The starting design is an 88-residue, three-helix minibinder that lies across a sheet of β-strands in its target, a phosphatidylinositol-4-phosphate 5-kinase from Gammaproteobacteria incertae sedis. The target sequence may represent just one domain of that protein.

Target: MKDVEHTQKLFNDMKQVTTYRDGKKHGKETYWYPIGQKASECFYIDNKLEGELTAWTEFGLVIQQDNYKSGLLHGLSRVWNEEGQLESEIMFKHGKPSGKFTFYENGVKVKEGVADYSNDDSPYNFDNETVN

Starting binder: MSEEEEEEKKDKILVGILGRILRKLMYPFLPRGEPLAKGLQRLEIYYQAILSLIKSEEMKERAKEVYEENREEYIREYKERKEEEERR

The predicted pose of the binder on its target:
Amino acid sequence: MKDVEHTQKLFNDMKQVTTYRDGKKHGKETYWYPIGQKASECFYIDNKLEGELTAWTEFGLVIQQDNYKSGLLHGLSRVWNEEGQLESEIMFKHGKPSGKFTFYENGVKVKEGVADYSNDDSPYNFDNETVN
Amino acid sequence: MSEEEEEEKKDKILVGILGRILRKLMYPFLPRGEPLAKGLQRLEIYYQAILSLIKSEEMKERAKEVYEENREEYIREYKERKEEEERR
Repeated sequence: MKDVEHTQKLFNDMKQVTTYRDGKKHGKETYWYPIGQKASECFYIDNKLEGELTAWTEFGLVIQQDNYKSGLLHGLSRVWNEEGQLESEIMFKHGKPSGKFTFYENGVKVKEGVADYSNDDSPYNFDNETVN
Repeated sequence: MSEEEEEEKKDKILVGILGRILRKLMYPFLPRGEPLAKGLQRLEIYYQAILSLIKSEEMKERAKEVYEENREEYIREYKERKEEEERR
């Protein structure tokens, strides 16, 4: 069975290119700014996100990077500012925060905490630890 | 600067970070292919993480306002993107 690319122009003249197999998203999906720069790129297996998702500014700076497994966040999720400096870093496992999370201002750590998803009805169980 | 003043400064910075991150999570207009509920959970994860680090009650209320405003915008953007995908 061959993969099929589908191209669609969206509002603000952004372009979406999505790969399908048997009517399901499978393979790469890319969004493009009108100026020709990639805006985001992600990957699917049978309609579920798998692997890396990356987003960029119009000038090619990475502003977001996530990791997915079977449609769920799994691995590090990072956000950067438009100066290229890290703003946040959160570890996920099976779609839930699992481990350290850290926030930065202008590349300098402001505070961090620890999340433990393993033991309650809430998907967002955080310990209130601070680091100076 | 007093210890209390330094902590309030950090709290204000965290609220600012929250707003910038939530707007970036909508960018570029939700290419994720996940259900709306999962996207909202992600916004809430960042909100709860920031909230857990804030000490000032005033800044906790500010963080809540920032979260709620961005959550409503996320829902609107998600629905618009969904409608665009259905038109193709």

All structures here are computed, and the effect of each swap is inferred from how a model rates the interface, with nothing measured experimentally.

Along binder helix 1, Leu14, Ile17 and Ile21 rest against target Phe103. Binder Glu7 and Asp11 form salt bridges with target Lys111, while binder Arg20 and Lys24 pair with target Glu87. Helix 2 sets Ile45, Ala49, Ile50 and Leu53 on an aromatic surface that includes target Phe92, Phe101, Phe103 and Phe126. Helix 3 contributes little, touching target Phe11 through Glu84. Each candidate is built on and compared with the baseline, meaning the best design so far.

Phenylalanine in place of Ile45, on binder helix 2, gives a large predicted loss. The isoleucine sits against target Phe92, Pro97 and Tyr124. The ring keeps the first two and trades Tyr124 for Ile90 and Phe126, while over on helix 1, binder Glu7 and Lys10 lose their hold on the target. The extra bulk may shift the whole binder, even though an aromatic residue looks chemically at home here.

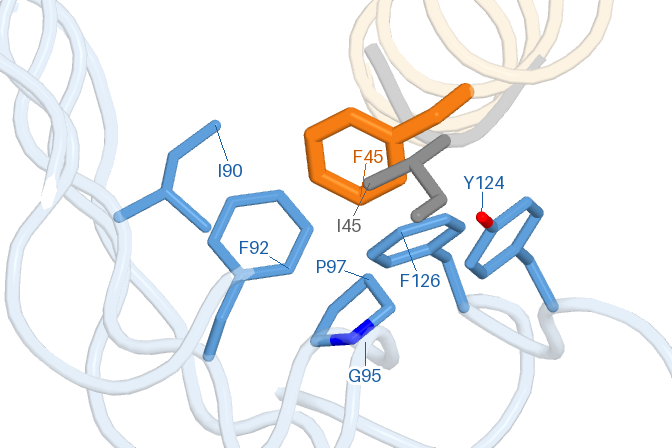
Phenylalanine (orange) in place of binder Ile45 (gray), with target residues including Ile90, Phe92, Pro97 and Phe126 in blue. In every panel, a dashed line is a polar contact in that particular model; the text follows the consensus of the predictions, so the two can differ.

Methionine in place of Ile50, also on helix 2, leaves predicted binding about the same. Either side chain touches target Phe103, which suggests that a flexible hydrophobic residue can stand in for the branched one. New contacts elsewhere, including a hydrogen bond from binder Glu34 to target Tyr68, bring no clear advantage, so the baseline keeps its isoleucine.

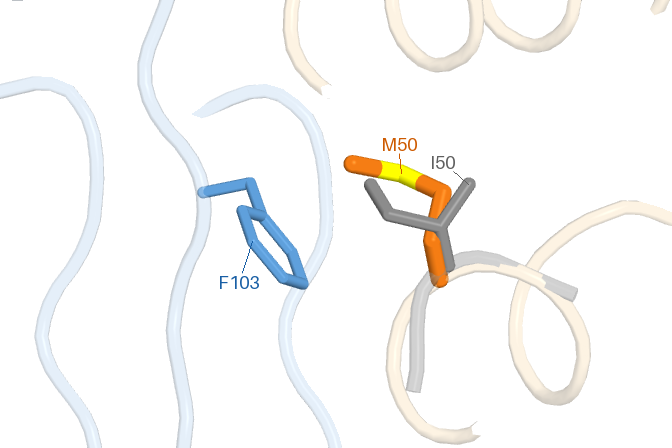
Methionine in place of binder Ile50, beside target Phe103.

A candidate with tryptophan in place of Lys10, tyrosine in place of Ile13 and threonine in place of Arg88 is predicted to bind much more weakly. In the baseline, Lys10 lies against target Val110 and Lys111, Ile13 meets target Glu105 and Val110, and the terminal Arg88 has no consistent partner. The variant cannot be placed reliably. Two large rings could crowd this end of helix 1, but the swaps cannot be judged separately.

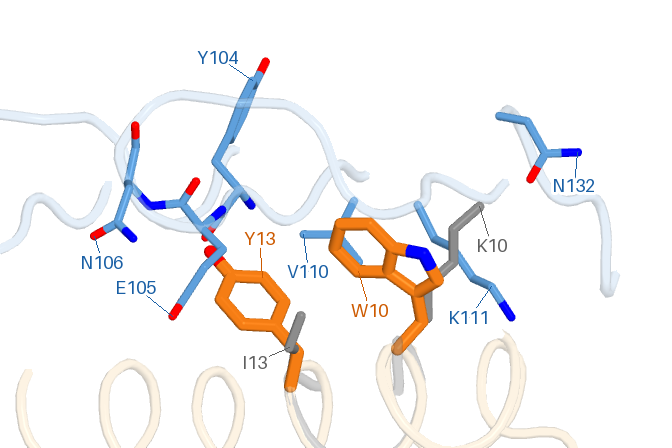
Tryptophan in place of binder Lys10 and tyrosine in place of Ile13, overlaid on the baseline pose near target Glu105, Val110 and Lys111.

With arginine in place of Lys24 on helix 1, the predicted effect is strongly negative. Lysine rests on target Val79 and forms a salt bridge with target Glu87, whereas arginine only grazes them. The bridge from binder Asp11 to target Lys111 also disappears, and binder Lys55 comes close to that same positive residue. Since the swap preserves charge, the longer reach and broader tip of arginine are the likely trouble.

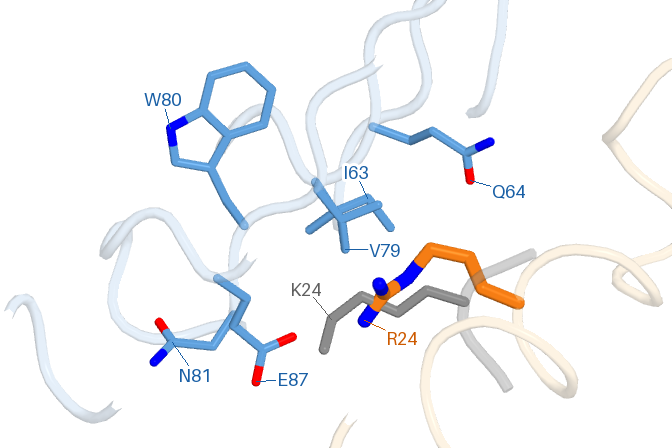
Arginine in place of binder Lys24, among target Ile63, Gln64, Val79 and Glu87.

Combining aspartate in place of Leu14, aspartate in place of Pro31 and asparagine in place of Ala49 brings a large predicted loss. Originally, Leu14 contacts target Phe103, Val110 and Lys111, Pro31 touches target Tyr31, and Ala49 faces target Phe101, Phe103 and Phe126. No dependable pose emerges for the variant. Each swap puts a polar group at a largely nonpolar contact, where shedding water is costly, so any of them could contribute.

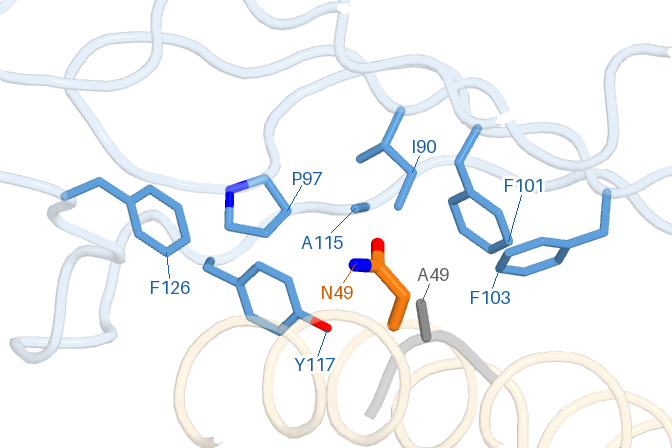
Asparagine in place of binder Ala49, with target Ile90, Phe101, Phe103 and Phe126.

Much weaker binding is predicted for glutamate in place of Arg32, lysine in place of Ala49 and aspartate in place of Glu84. These reverse the charge of a residue that hydrogen-bonds to target Gln64, bring a charge to the target's phenylalanine cluster, and shorten the side chain touching target Phe11. Burying lysine is a plausible problem, although the model leaves the new arrangement uncertain and no swap is isolated.

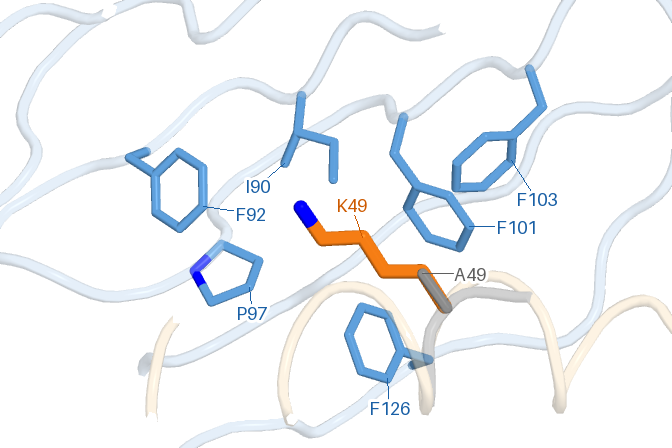
Lysine in place of binder Ala49, superimposed on the baseline pose with target Phe92, Phe101, Phe103 and Phe126.

Glutamate in place of Ser52, on helix 2, gives a predicted gain. Serine only skims target Phe101, Phe126 and Asn128, but glutamate reaches target Tyr117 and forms a hydrogen bond. Binder Ile45 also picks up target Phe126. A carboxylate is a good acceptor for a tyrosine hydroxyl, and the added length probably lets it use this polar group at the edge of the aromatic patch. This candidate becomes the baseline.

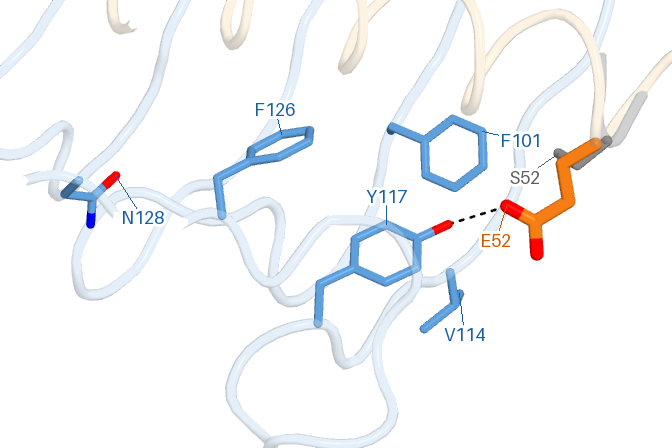
Glutamate in place of binder Ser52, near target Phe101, Tyr117, Phe126 and Asn128.

On the Glu52 background, arginine in place of Lys24 is again predicted to bind far more weakly. This time it settles against target Ile63 and forms a salt bridge with target Glu82, giving up the lysine's contacts with Val79 and Glu87. Binder Phe29 also leaves target Ala55. On both backgrounds arginine fails to reproduce the lysine's fit, and a different salt bridge apparently does not compensate.

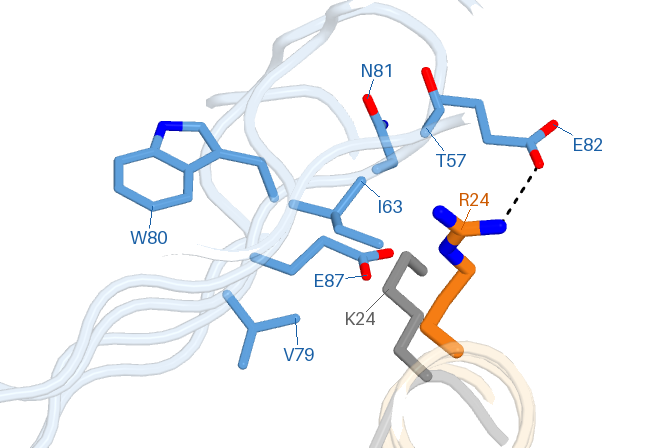
Arginine in place of binder Lys24, with target Ile63, Val79, Glu82 and Glu87.

Tryptophan in place of Leu14, valine in place of Phe29 and leucine in place of Arg32 together have a strongly negative predicted effect. All lie on helix 1. In the baseline, Leu14 sits by target Phe103, Phe29 covers target Ser40, Leu53, Ala55 and Gln64, and Arg32 leans on target Tyr31. The variant has no trustworthy placement, so crowding at position 14 and lost coverage at position 29 are only possibilities.

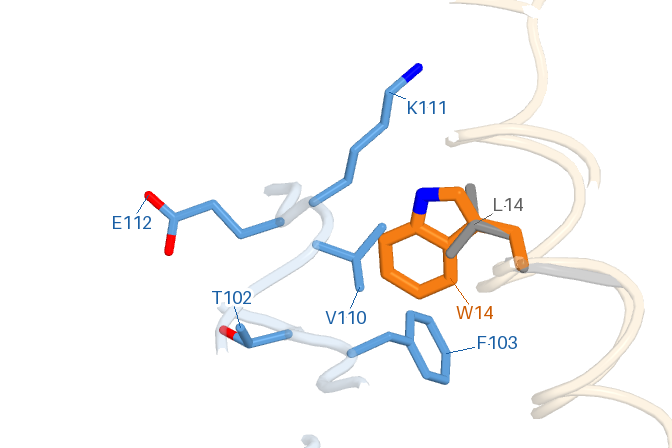
Tryptophan in place of binder Leu14, laid over the baseline pose beside target Phe103, Val110 and Lys111.

A large predicted loss follows from glutamine in place of Leu14, valine in place of Pro35 and glutamine in place of Arg88. The binder's Pro35 is a loop residue that just brushes target Val131, and its Arg88 touches target Phe11 in this baseline. The model cannot settle on a complex. Losing leucine from the hydrophobic contact with target Phe103 is the obvious suspect, though removing a proline could also loosen the loop.

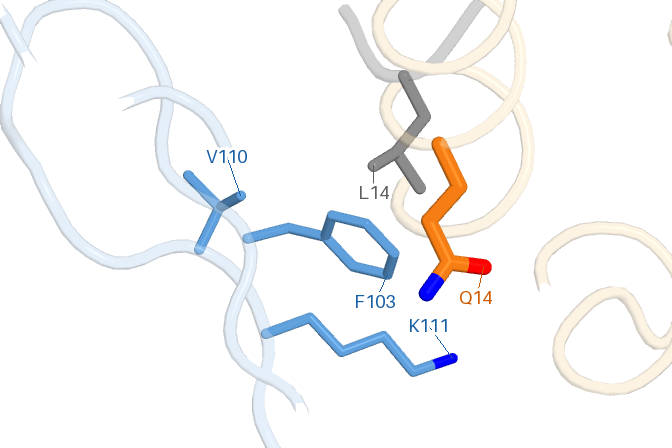
Glutamine in place of binder Leu14, with target Phe103, Val110 and Lys111.

With glutamate in place of Ala37, early in helix 2, the binder is predicted to bind more weakly. Alanine hardly reaches target Val131, and glutamate finds no lasting partner. Elsewhere, binder Arg32 stops leaning on target Tyr31, while hydrogen bonds appear to target Tyr31, Tyr44 and Tyr68. These contacts do not readily explain the loss.

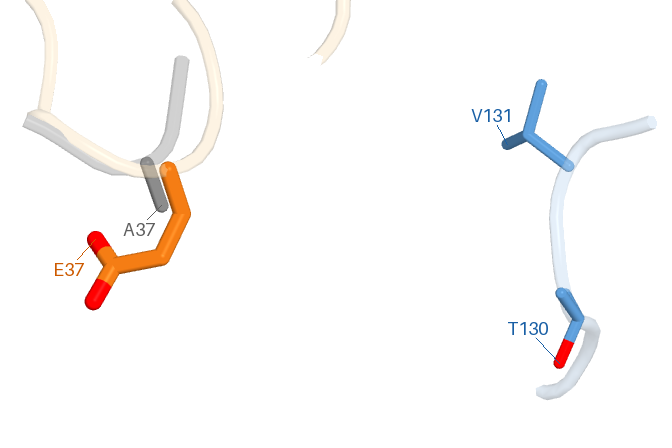
Glutamate in place of binder Ala37, near target Thr130 and Val131.

Leucine in place of Lys10, on helix 1, produces a large predicted loss. Lysine lies along target Val110 and Lys111, but leucine makes only glancing contact with Val110. Its binder neighbors suffer too: Asp11 loses target Lys111, Ile13 loses target Val110, and Leu14 loses target Phe103. The long, unbranched stem of lysine seems to help seat this stretch in a way that greater hydrophobicity cannot replace.

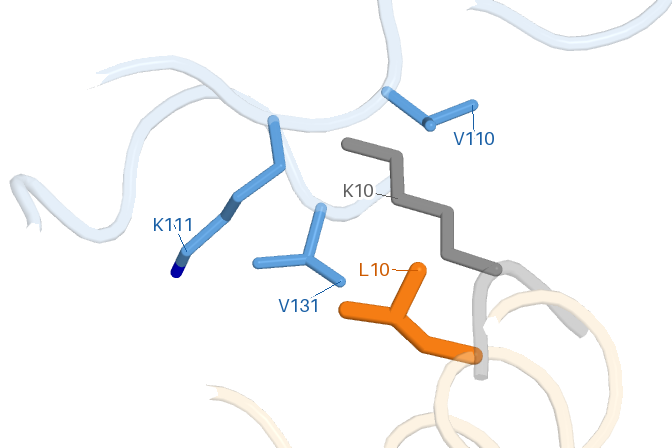
Leucine in place of binder Lys10, with target Val110, Lys111 and Val131.

The predicted effect of serine in place of Ile21 is strongly negative. From the middle of helix 1, isoleucine spans target Val79 and Phe103, and with serine there the binder has no well-defined position. A small polar side chain probably leaves that nonpolar surface poorly covered, and it may also make the helix less stable.

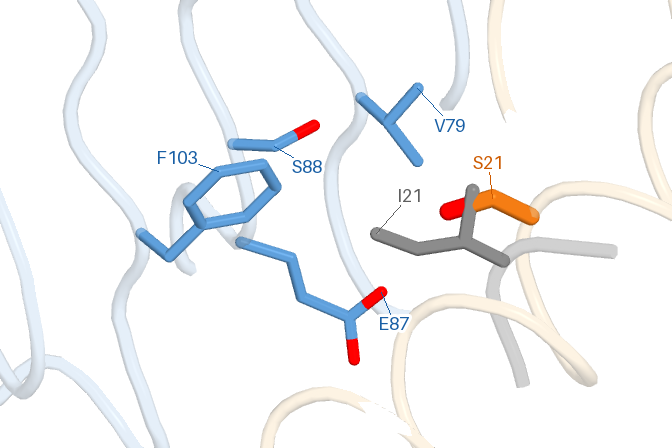
Serine in place of binder Ile21, among target Val79, Glu87, Ser88 and Phe103.

Taken alone, glutamine in place of Leu14 is predicted to weaken binding greatly. The leucine's fit against target Phe103, Val110 and Lys111 gives way to an uncertain pose. Glutamine is broadly similar in size, which points to its polar amide as the problem. This swap would be enough to account for the earlier loss alongside Val35 and Gln88, though that does not show those two are harmless.

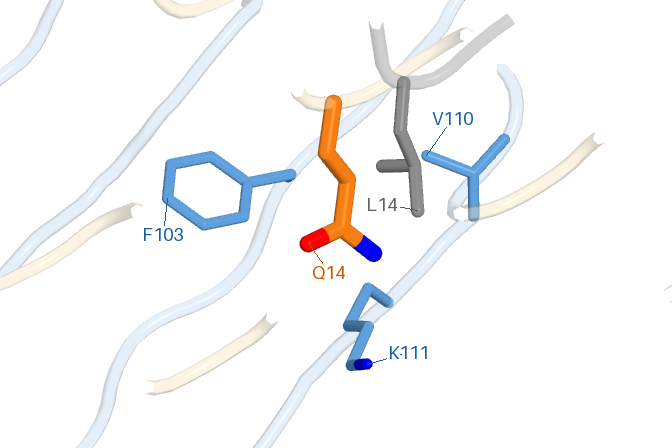
Glutamine in place of binder Leu14, beside target Phe103, Val110 and Lys111.

Tyrosine in place of Ile21, tyrosine in place of Gln41 and asparagine in place of Tyr46 add up to a large predicted loss. Binder Tyr21 keeps target Val79 but loses Phe103. On helix 2, Tyr41 retains target Phe126 and adds a hydrogen bond to the backbone of target Gly95. Binder Asn46 scarcely reaches target Ile90, where the old ring covered both Ile90 and Val79. The lost hydrophobic packing may outweigh the new hydrogen bonding, but the blame cannot be assigned to one swap.

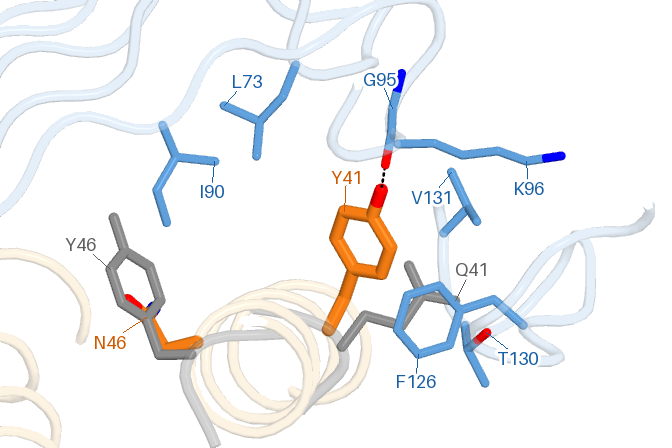
Tyrosine in place of binder Gln41 and asparagine in place of Tyr46, with target Ile90, Gly95 and Phe126.

A candidate carrying only phenylalanine in place of Gln41 is predicted to bind much more weakly. Glutamine rests against target Phe126, so pairing two rings might seem reasonable, yet the model finds no convincing placement. A rigid ring may fit poorly at this edge of the interface, but there are no reliable new contacts to confirm that.

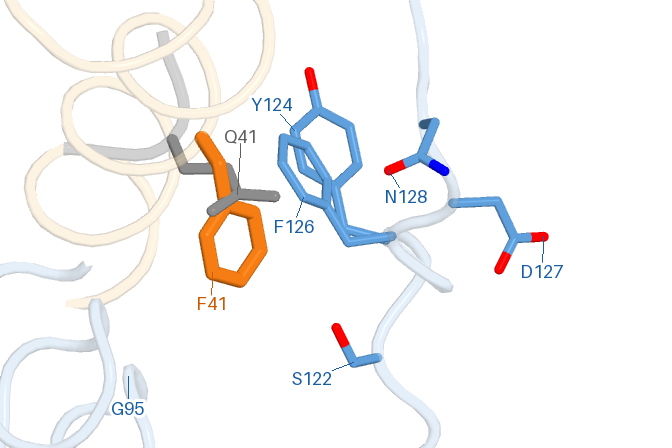
Phenylalanine in place of binder Gln41, near target Gly95, Tyr124 and Phe126.

With valine in place of Pro28, leucine in place of Ala49 and valine in place of Ile50, the binder is predicted to bind more tightly. Position 28, on helix 1, moves from target Met14 to target Ala55 and Ile63, and neighboring binder Tyr27 gains a hydrogen bond to target Tyr33. Binder Leu49 keeps target Phe101 and Phe103 and extends to Ile90, Pro97 and Tyr117, although the backbone hydrogen bond to target Tyr124 goes. Binder Val50 still touches target Phe103.

Leucine plausibly fills hydrophobic space that alanine leaves empty, which would also fit the losses in candidates with asparagine or lysine there. Removing proline may help helix 1 settle as well, so the credit belongs to the set. Despite some lost contacts, including the salt bridge from binder Arg42 to target Asp66, all three swaps join Glu52 in the baseline.

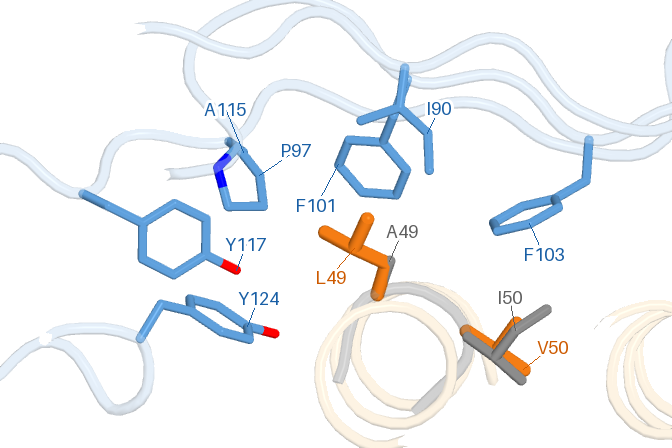
Leucine in place of binder Ala49 and valine in place of Ile50, with target Ile90, Pro97, Phe101, Phe103 and Tyr117.

Leucine in place of Glu7, glutamine in place of Lys10 and phenylalanine in place of the binder's Leu53 give a large predicted loss. Positions 7 and 10 disengage, and target Lys111 loses its salt bridges to both binder Glu7 and Asp11. On helix 2, Phe53 keeps target Phe101 and Lys111 but lacks the leucine's contacts with Phe103 and Glu112 and its backbone hydrogen bond to Lys111. Together, the swaps appear to loosen both helices around the same target strand.

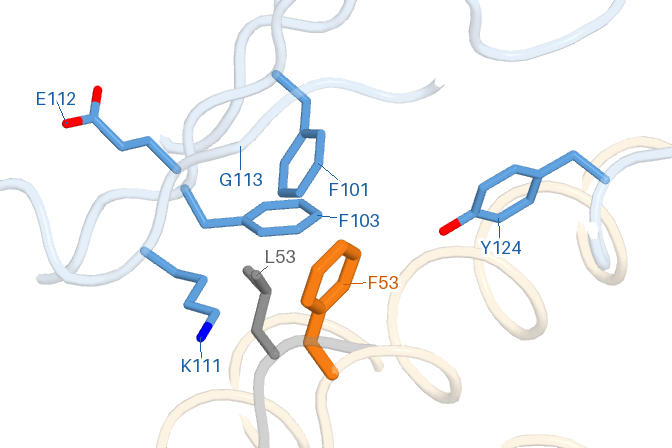
Phenylalanine in place of binder Leu53, among target Phe101, Phe103, Lys111 and Glu112.

The best design overall carries valine in place of Pro28, leucine in place of Ala49, valine in place of Ile50 and glutamate in place of Ser52. It has a confidently modelled interface and is predicted to bind much more tightly than the starting design.

Final binder: MSEEEEEEKKDKILVGILGRILRKLMYVFLPRGEPLAKGLQRLEIYYQLVLELIKSEEMKERAKEVYEENREEYIREYKERKEEEERR

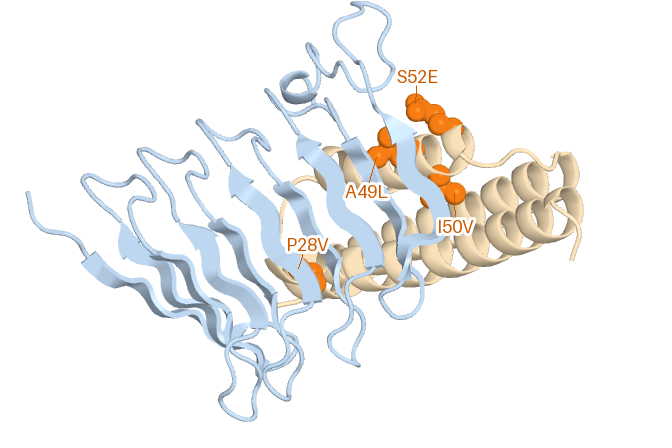
The whole final complex, with the target in pale blue, the binder in pale orange and the side chains that differ from the start as orange spheres.

For this target, the predictions favor an aliphatic binder face over the patch around target Phe101 and Phe103. Binder Leu14, Ile17, Ile21, Leu49 and Leu53 supply it, with Ile45 and Tyr46 covering the adjacent target Phe92 and Ile90. Binder position 50 appears to accept several hydrophobic side chains, while Val28, Leu49 and Val50 are supported as a group. Around this core, the favored polar residues have the reach to meet particular partners: binder Glu52 for target Tyr117, binder Lys24 for target Glu87, and binder Glu7 and Asp11 for target Lys111, with binder Lys10 lying alongside.

The predictions argue against polar replacements at binder positions 14 and 21, and less directly at 46 and 49. They also disfavor phenylalanine at 41 or 45, leucine at 10, arginine at 24 and glutamate at 37. Although the target surface is rich in aromatic residues, every candidate that adds a new aromatic ring is a predicted loss, so the better-supported choice is a medium-sized aliphatic side chain where there is room for one.